# Editing a minibinder against a Rhodobacterales TIGR01244 family protein

The target, a TIGR01244 family protein from Rhodobacterales (possibly a single domain of it): MDIRPLTDTFAVSPQITSADVAEIAAAGYRTVICNRPDDEVPPFVRAAEIRQAVEDAGLTFVDIPIVSRNISRSDIRRQREAILASDGPVLAYCASGTRSTITWMFGALESSTPEELIERAVKAGYPLGDLLPQLQTAAKSF

The starting binder, 64 residues long: MEFTAKEEREIIEWLLSLVERHGGLISYEELFRRLRSGVNGSERDFPELRRVFREFQRELRRRQ

Modelled complex:
């Protein structure tokens, strides 16, 4: 599977299946965040199916569905809070990992610069440089 | 990956519901694209997805 670290404690990935959960647990992740709404997916990867596998492996599952091109302030807050509440490294997924990455970037502005966040995203394979102005504008609120 | 019989039935029913919702105006290519979006784009999983998709195509033909 394709785990893409952004920090020592937070990674993203594209869509996962229940079969991937053993590898996620073995890699040391403690919380799995689903950012993909159920109406985007076939039945075998609905949030309830993935939650079952995650919780059966002794991990925490958090469902924070984020609609493409419509990431809200509530989504950003919930993602940040779930990361902070975890008792270990966190993996968030959506279709490609892009929504999960963008949502994390906006939640991380209290502790990282826009430029650093974009560098981490690019290193992880998410060419999000075009978000710099939006991140800079949001950062002025801190 | 291998789907259980229950999972296979659910996938086929889901695909049939997509056809109905689109009034039969959705292509097999688009239906398969939506099905494969449930995996990480890994070609390893495509044979099982294709097998279930062929069962769906048979079922859709039976209902015509």
């Amino acid at each position: 599977m394709d785990i893409r670290p952004l920090t020592d404690t937070f990674a993203v990935s594209p869509q996962i299946t229940s079969a991937d959960v053993a590898e996620i647990a073995a890699a040391g992740y403690r919380t799995v965040i689903c950012n993909r709404p159920d109406d985007e997916v076939p039945p075998f990867v609905r949030a309830a199916e993935i939650r079952q596998a995650v919780e059966d492996a002794g991990l925490t599952f958090v469902d924070i569905p984020i609609v493409s091109r419509n990431i809200s302030r509530s989504d950003i807050r919930r993602q940040r809070e779930a990361i902070l509440a975890s008792d270990g490294p966190v993996l968030a997924y959506c279709a490609s990992g892009t929504r999960s990455t963008i949502t994390w970037m906006f939640g991380a502005l209290e502790s990282s610069t826009p430029e650093e966040l974009i560098e981490r995203a690019v290193k992880a394979g998410y060419p999000l440089g075009d978000l710099l102005p939006q991140l800079q504008t949001a950062a002025k609120s801190f | 990956m291998e789907f259980t019989a229950k999972e296979e039935r659910e996938i086929i029913e889901w695909l049939l519901s997509l056809v109905e919702r689109h009034g039969g105006l959705i292509s097999y290519e688009e239906l398969f694209r939506r099905l494969r979006s449930g995996v990480n784009g890994s070609e390893r999983d495509f044979p099982e997805l294709r097998r279930v998709f062929r069962e769906f195509q048979r079922e859709l033909r039976r209902r015509q």

The site centres on a target loop, V41, P42, P43 and F44, which offers mostly nonpolar surface. Just before it come R36 and the acidic D39 and E40, while P14 and Q15 lie on another loop. The binder approaches with its N-terminal tail, its first two helices and the loop after helix 2.

All structures and binding effects here are computed predictions, with no experimental measurements behind them. Each variant is compared with the working design, meaning the best one up to that point.

## The binder's loops and the target's F44

With N40R, predicted binding suffers. The binder's N40, just past helix 2, rests against target P14, whereas arginine only grazes Q15. A compact polar side chain seems to suit this edge better than a long, charged one. The starting binder remains the working design.

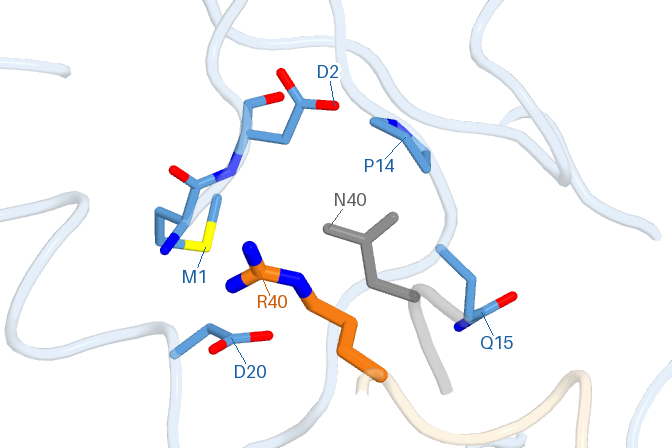
Binder edit N40R near target P14 and Q15, with the old side chain gray, the new one orange and target residues blue. The close-ups each come from a single predicted structure, whose polar contacts are dashed; a bond that most other predictions lack is treated as absent in the text.

The F3V variant is predicted to bind the target far worse. F3, in the binder's tail, lies against target F44, and with valine there no reliable pose emerges. A short, branched side chain probably cannot replace the broad contact between two aromatic rings, so F3 stays.

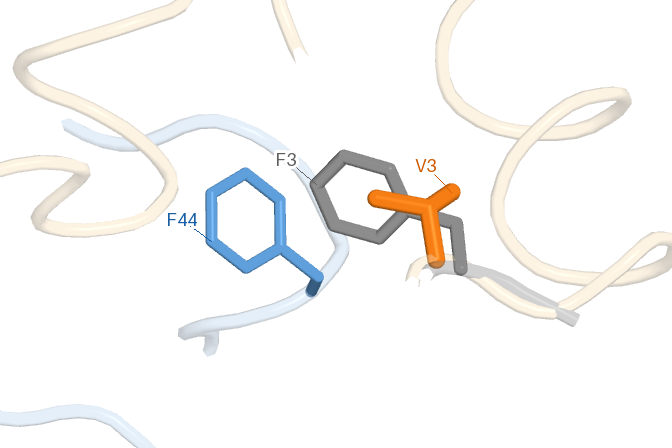
F3V near target F44, with the variant laid onto the earlier design's pose.

Consider E7Q. Relative to the working design, predicted affinity is raised. E7, on binder helix 1, has no consistent contact with the target, while glutamine lightly brushes F44. The two are nearly the same size, so the likely benefit is removing a negative charge beside a nonpolar ring. E7Q joins the working design.

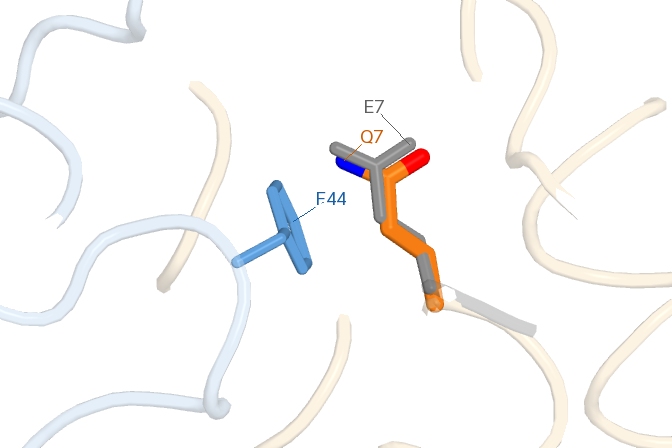
E7Q beside target F44.

## Around the target's R36, P42 and F44

S37E, compared with the working design, is predicted to reduce affinity sharply. S37, on binder helix 2, makes two hydrogen bonds to target R36, one involving backbone. Glutamate keeps only the backbone bond, and no salt bridge appears.

The pose also shifts. Binder Q7, I11 and W14 gain packing on target F44, P42 and E40 respectively, while binder M1, W14 and N40 lose it on F44, P43 and P14. Serine is retained.

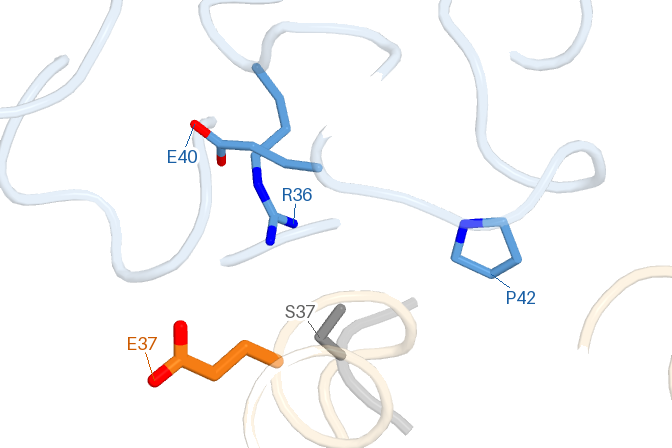
S37E among target R36, E40 and P42.

Basically, S37A pushes predicted binding steeply downward. Both bonds to target R36 give way to a complex that cannot be modelled with confidence. Alanine is serine without the hydroxyl, so being small is apparently not enough here, and the edit is dropped.

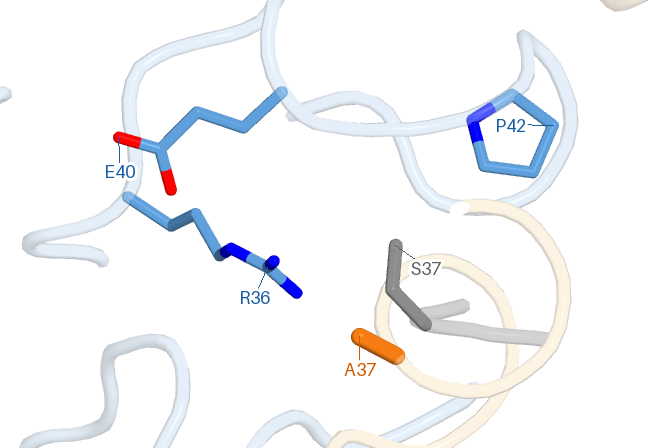
S37A with target R36, E40 and P42.

Where F3L is made, predicted affinity slips. Leucine does not maintain the contact that the binder's F3 has with target F44. It costs less than valine, perhaps because it is closer in size to phenylalanine, but hydrophobicity alone does not replace the ring. F3 is kept.

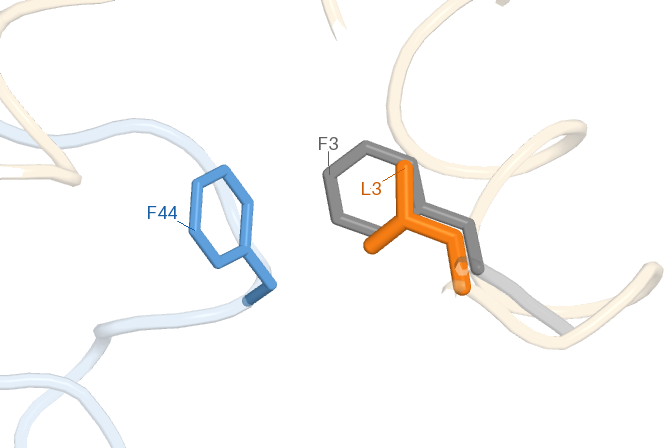
F3L next to target F44.

With L35K, predicted binding suffers badly. L35, on binder helix 2, only skims target P42 and F44, yet the lysine variant has no dependable pose. The leucine may also support the binder's own core, and a charge would be unwelcome both there and against the nonpolar loop. L35 stays.

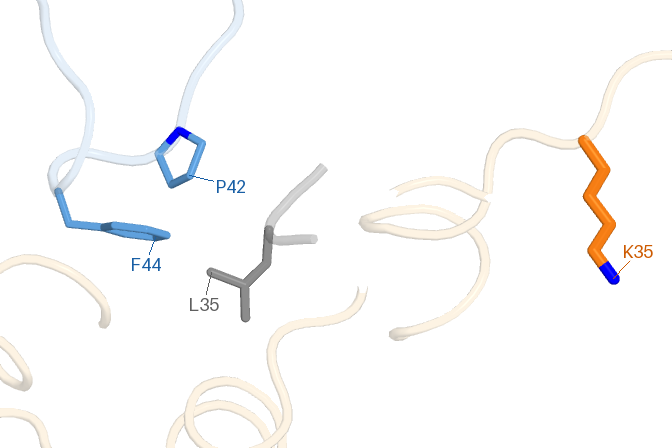
L35K near target P42 and F44, with the variant superimposed on the earlier design's pose.

The Q7F variant is expected to bind the target worse. The binder's Q7 just reaches target F44, while phenylalanine packs against P43, F44 and E49, so the added contacts do not explain the result. A bulky ring may fit awkwardly, or cover the acidic E49 without offering it a hydrogen bond. Glutamine remains.

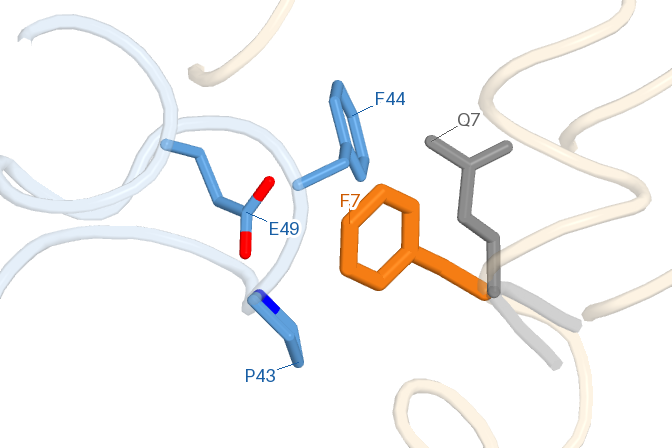
Q7F with target P43, F44 and E49.

Consider S37D. Predicted affinity is greatly lowered. Like glutamate, aspartate keeps only the backbone bond to target R36 and shifts the pose. Binder Q7 gains packing on target F44, and binder E10 and W14 gain hydrogen bonds to the backbone of F44 and V41, but binder M1 and N40 leave F44 and P14.

All three replacements lose serine's second bond, which suggests that a precisely placed hydroxyl matters more than a charge opposite to the arginine's. S37 is kept.

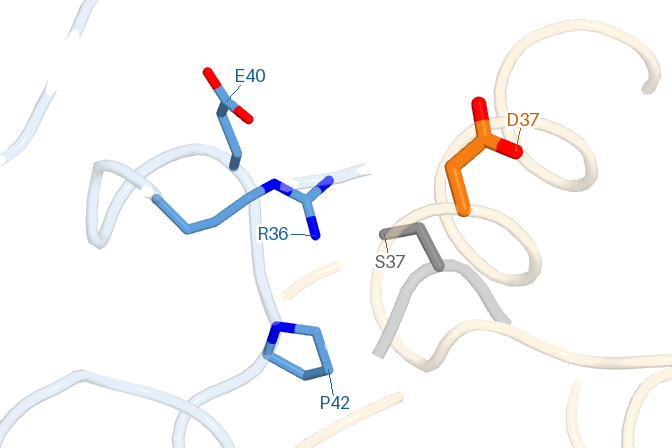
S37D alongside target R36, E40 and P42.

## The rim of the interface and the binder's tail

R34E, compared with the working design, is predicted to reduce affinity substantially. Either residue at this helix 2 position only grazes target P42, so direct contacts give no explanation. Losing the positive charge could weaken attraction to the target's D39 and E40, or to the binder's own E30 one turn away. R34 stays.

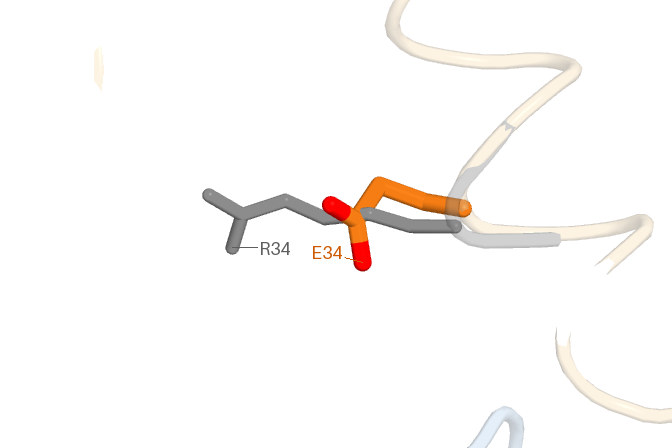
R34E, with no target residue close enough to be drawn.

Basically, M1S leaves predicted binding about where it is. The binder's M1 packs on target T17 and F44, and serine holds neither. The pose shifts: binder Q7 and I11 settle on F44 and P42, and E10 bonds to the F44 backbone, while N40 leaves target P14. The methionine looks dispensable, but with no gain the edit is not adopted.

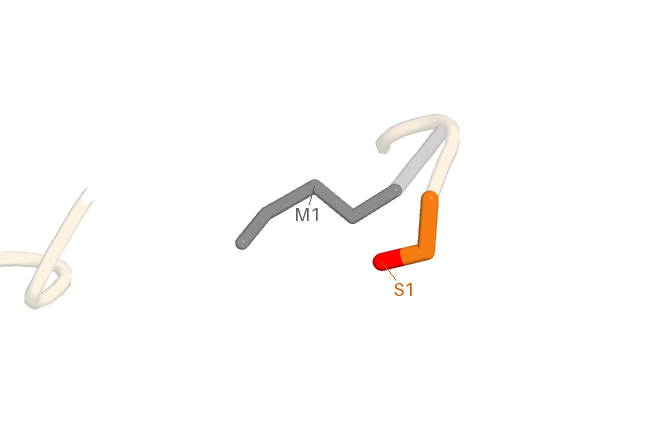
M1S, with the old binder laid onto the new pose and no target residue near enough to draw.

Where R34Y is made, predicted affinity drops. Tyrosine brushes target P42 just as the binder's arginine does, so contacts again tell us little. A neutral residue costing less than an acidic one fits the idea that charge matters here, without proving it. Arginine is retained.

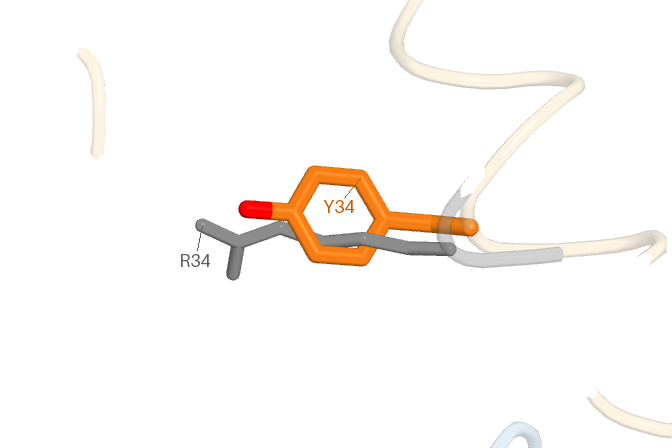
R34Y, with no target residue within drawing range.

With E10D, predicted binding is essentially unaffected. Both acids pack on target P43 from binder helix 1, so in this pose the shorter side chain appears to suffice. The working design keeps E10.

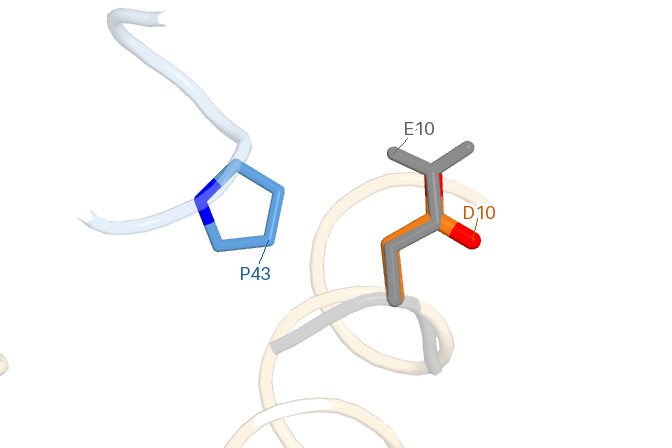
E10D beside target P43.

The F3V variant, now tried on the working design carrying Q7, is again predicted to bind far worse. Valine makes no lasting contact with the target, whereas the binder's F3 packs on F44. Q7 does not appear to make up for the missing ring, and F3 stays.

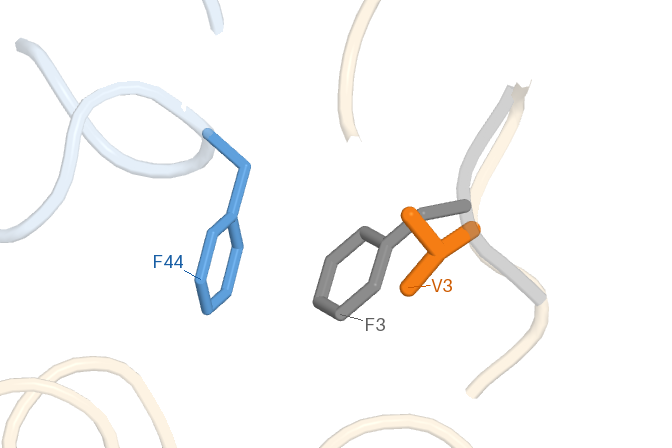
F3V and target F44.

## The end of helix 2 and the face of helix 1

Consider G41A. Relative to the working design, predicted affinity is raised. Neither glycine nor alanine in this binder loop holds a contact with the target, but the pose moves. Binder Q7 packs on target F44, I11 packs on P42, and E10 bonds to the F44 backbone. Meanwhile binder M1, W14 and N40 lose F44, P43 and P14 respectively.

M1S produces a similar shift with no benefit, so these contacts are unlikely to be the whole story. Alanine allows fewer backbone conformations than glycine and may steady the loop. G41A is carried forward alongside E7Q.

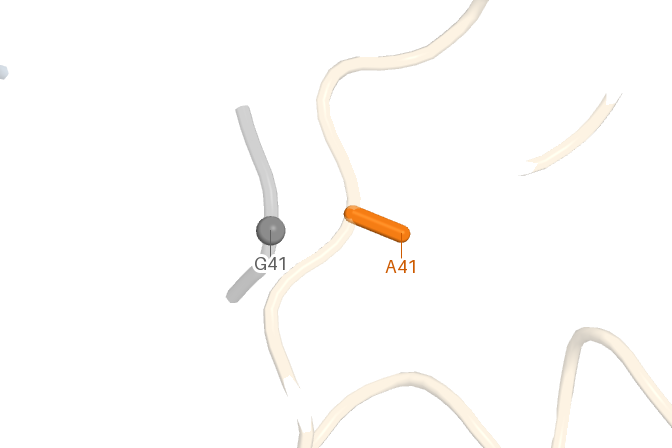
G41A, with no target residue close enough to show.

Q7V, compared with the working design, is predicted to reduce affinity severely. Valine packs on target F44 as glutamine now does, but its neighbours change: binder F3 loses F44, I11 loses P42, and W14 trades target E40 for P43. Valine branches close to the backbone and suits helices poorly, which may disturb this whole face. Both hydrophobic replacements fall short of Q7, which stays.

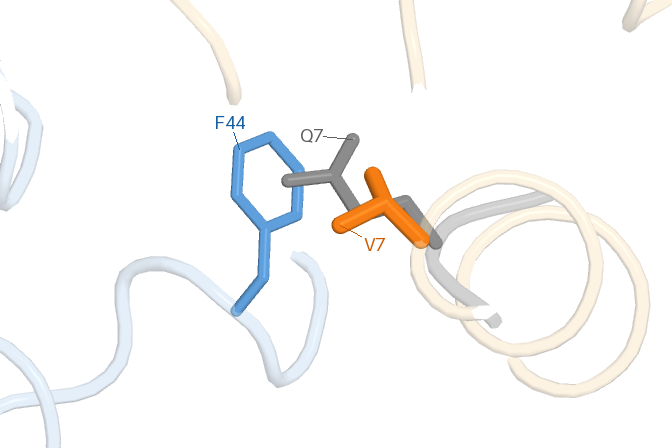
Q7V against target F44.

Basically, G38A pushes predicted binding upward. G38, on binder helix 2, lightly touches target Q15, R36, E40, V41, P42 and V45, whereas alanine packs properly on V41. Binder N40 also regains target P14, though V39 loses P42. The methyl group probably fills a small gap while stabilising the helix. G38A becomes part of the working design.

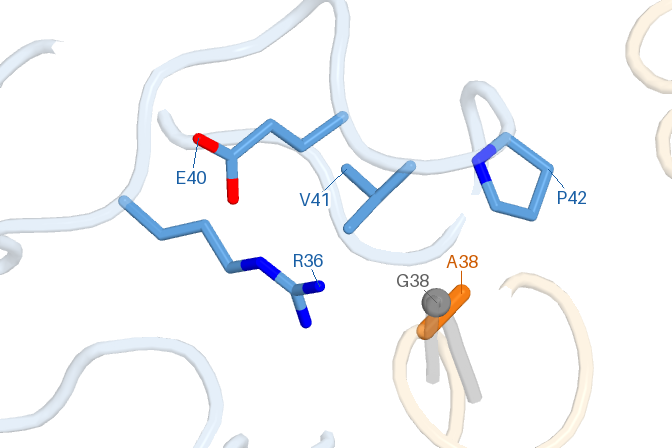
G38A among target R36, E40, V41 and P42.

Where E10I is made, predicted affinity plunges. The binder's E10 now packs on target P43 and F44 and hydrogen-bonds to the F44 backbone, while the isoleucine variant yields no trustworthy pose. Aspartate is tolerated in the earlier pose, so the likely problem is losing a polar group that can pair with the loop's backbone. E10 remains.

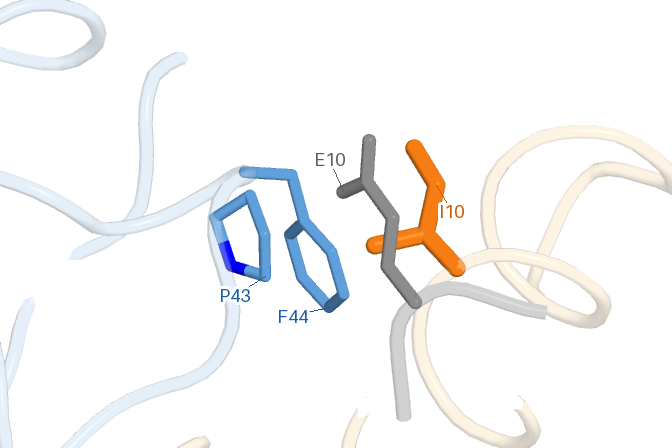
E10I near target P43 and F44.

With I11F, predicted binding suffers. Both residues pack on target P42 and F44 from binder helix 1, and the variant even adds a contact between binder A38 and P42. The contacts do not account for the loss, though the larger ring may crowd a space that isoleucine already fills. I11 is kept.

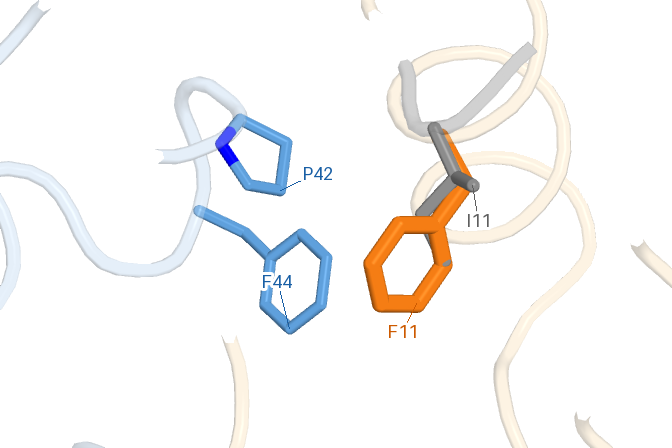
I11F with target P42 and F44.

## The whole interface

The best design carries E7Q, G38A and G41A. It is predicted to bind far better than the starting binder, and its interface is modelled with confidence.

The final sequence: MEFTAKQEREIIEWLLSLVERHGGLISYEELFRRLRSAVNASERDFPELRRVFREFQRELRRRQ

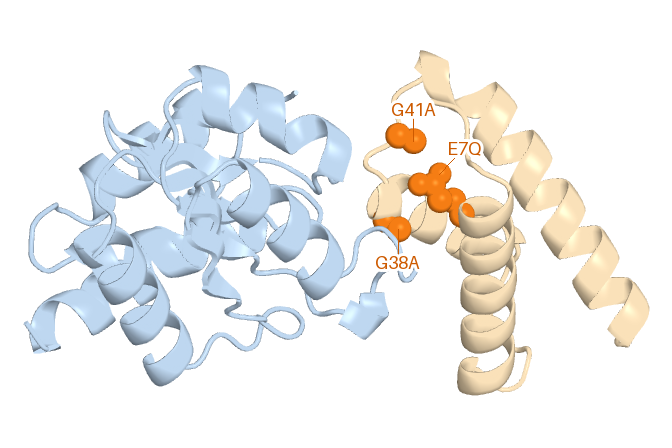
The final complex, with the target pale blue, the binder pale orange and the side chains changed from the start as orange spheres.

The predictions favor a binder that closely surrounds the target's P42 to F44 stretch. On the binder, that means an aromatic ring at position 3, neutral glutamine at 7, isoleucine at 11 and an acid at 10, where glutamate reaches the F44 backbone. Binder W14 covers target E40, V41 and P42, and V39 adds to the packing on F44, although neither is varied here.

Along the binder's second helix, the predictions favor serine at 37 for its two bonds to target R36, alanine at 38 against V41, and arginine at 34 and leucine at 35 despite their slight contacts. In the following loop they favor asparagine at 40, which ends up on target P14 and Q15 with a hydrogen bond to the Q15 backbone, and alanine at 41.

The things to avoid, by these predictions, are smaller aliphatic residues at binder position 3, hydrophobic swaps at 7 and 10, extra bulk at 11, losing the positive charge at 34, adding one at 35 or 40, and giving up the hydroxyl at 37. The computed gains all come from modest edits: one charge removed and two methyl groups added.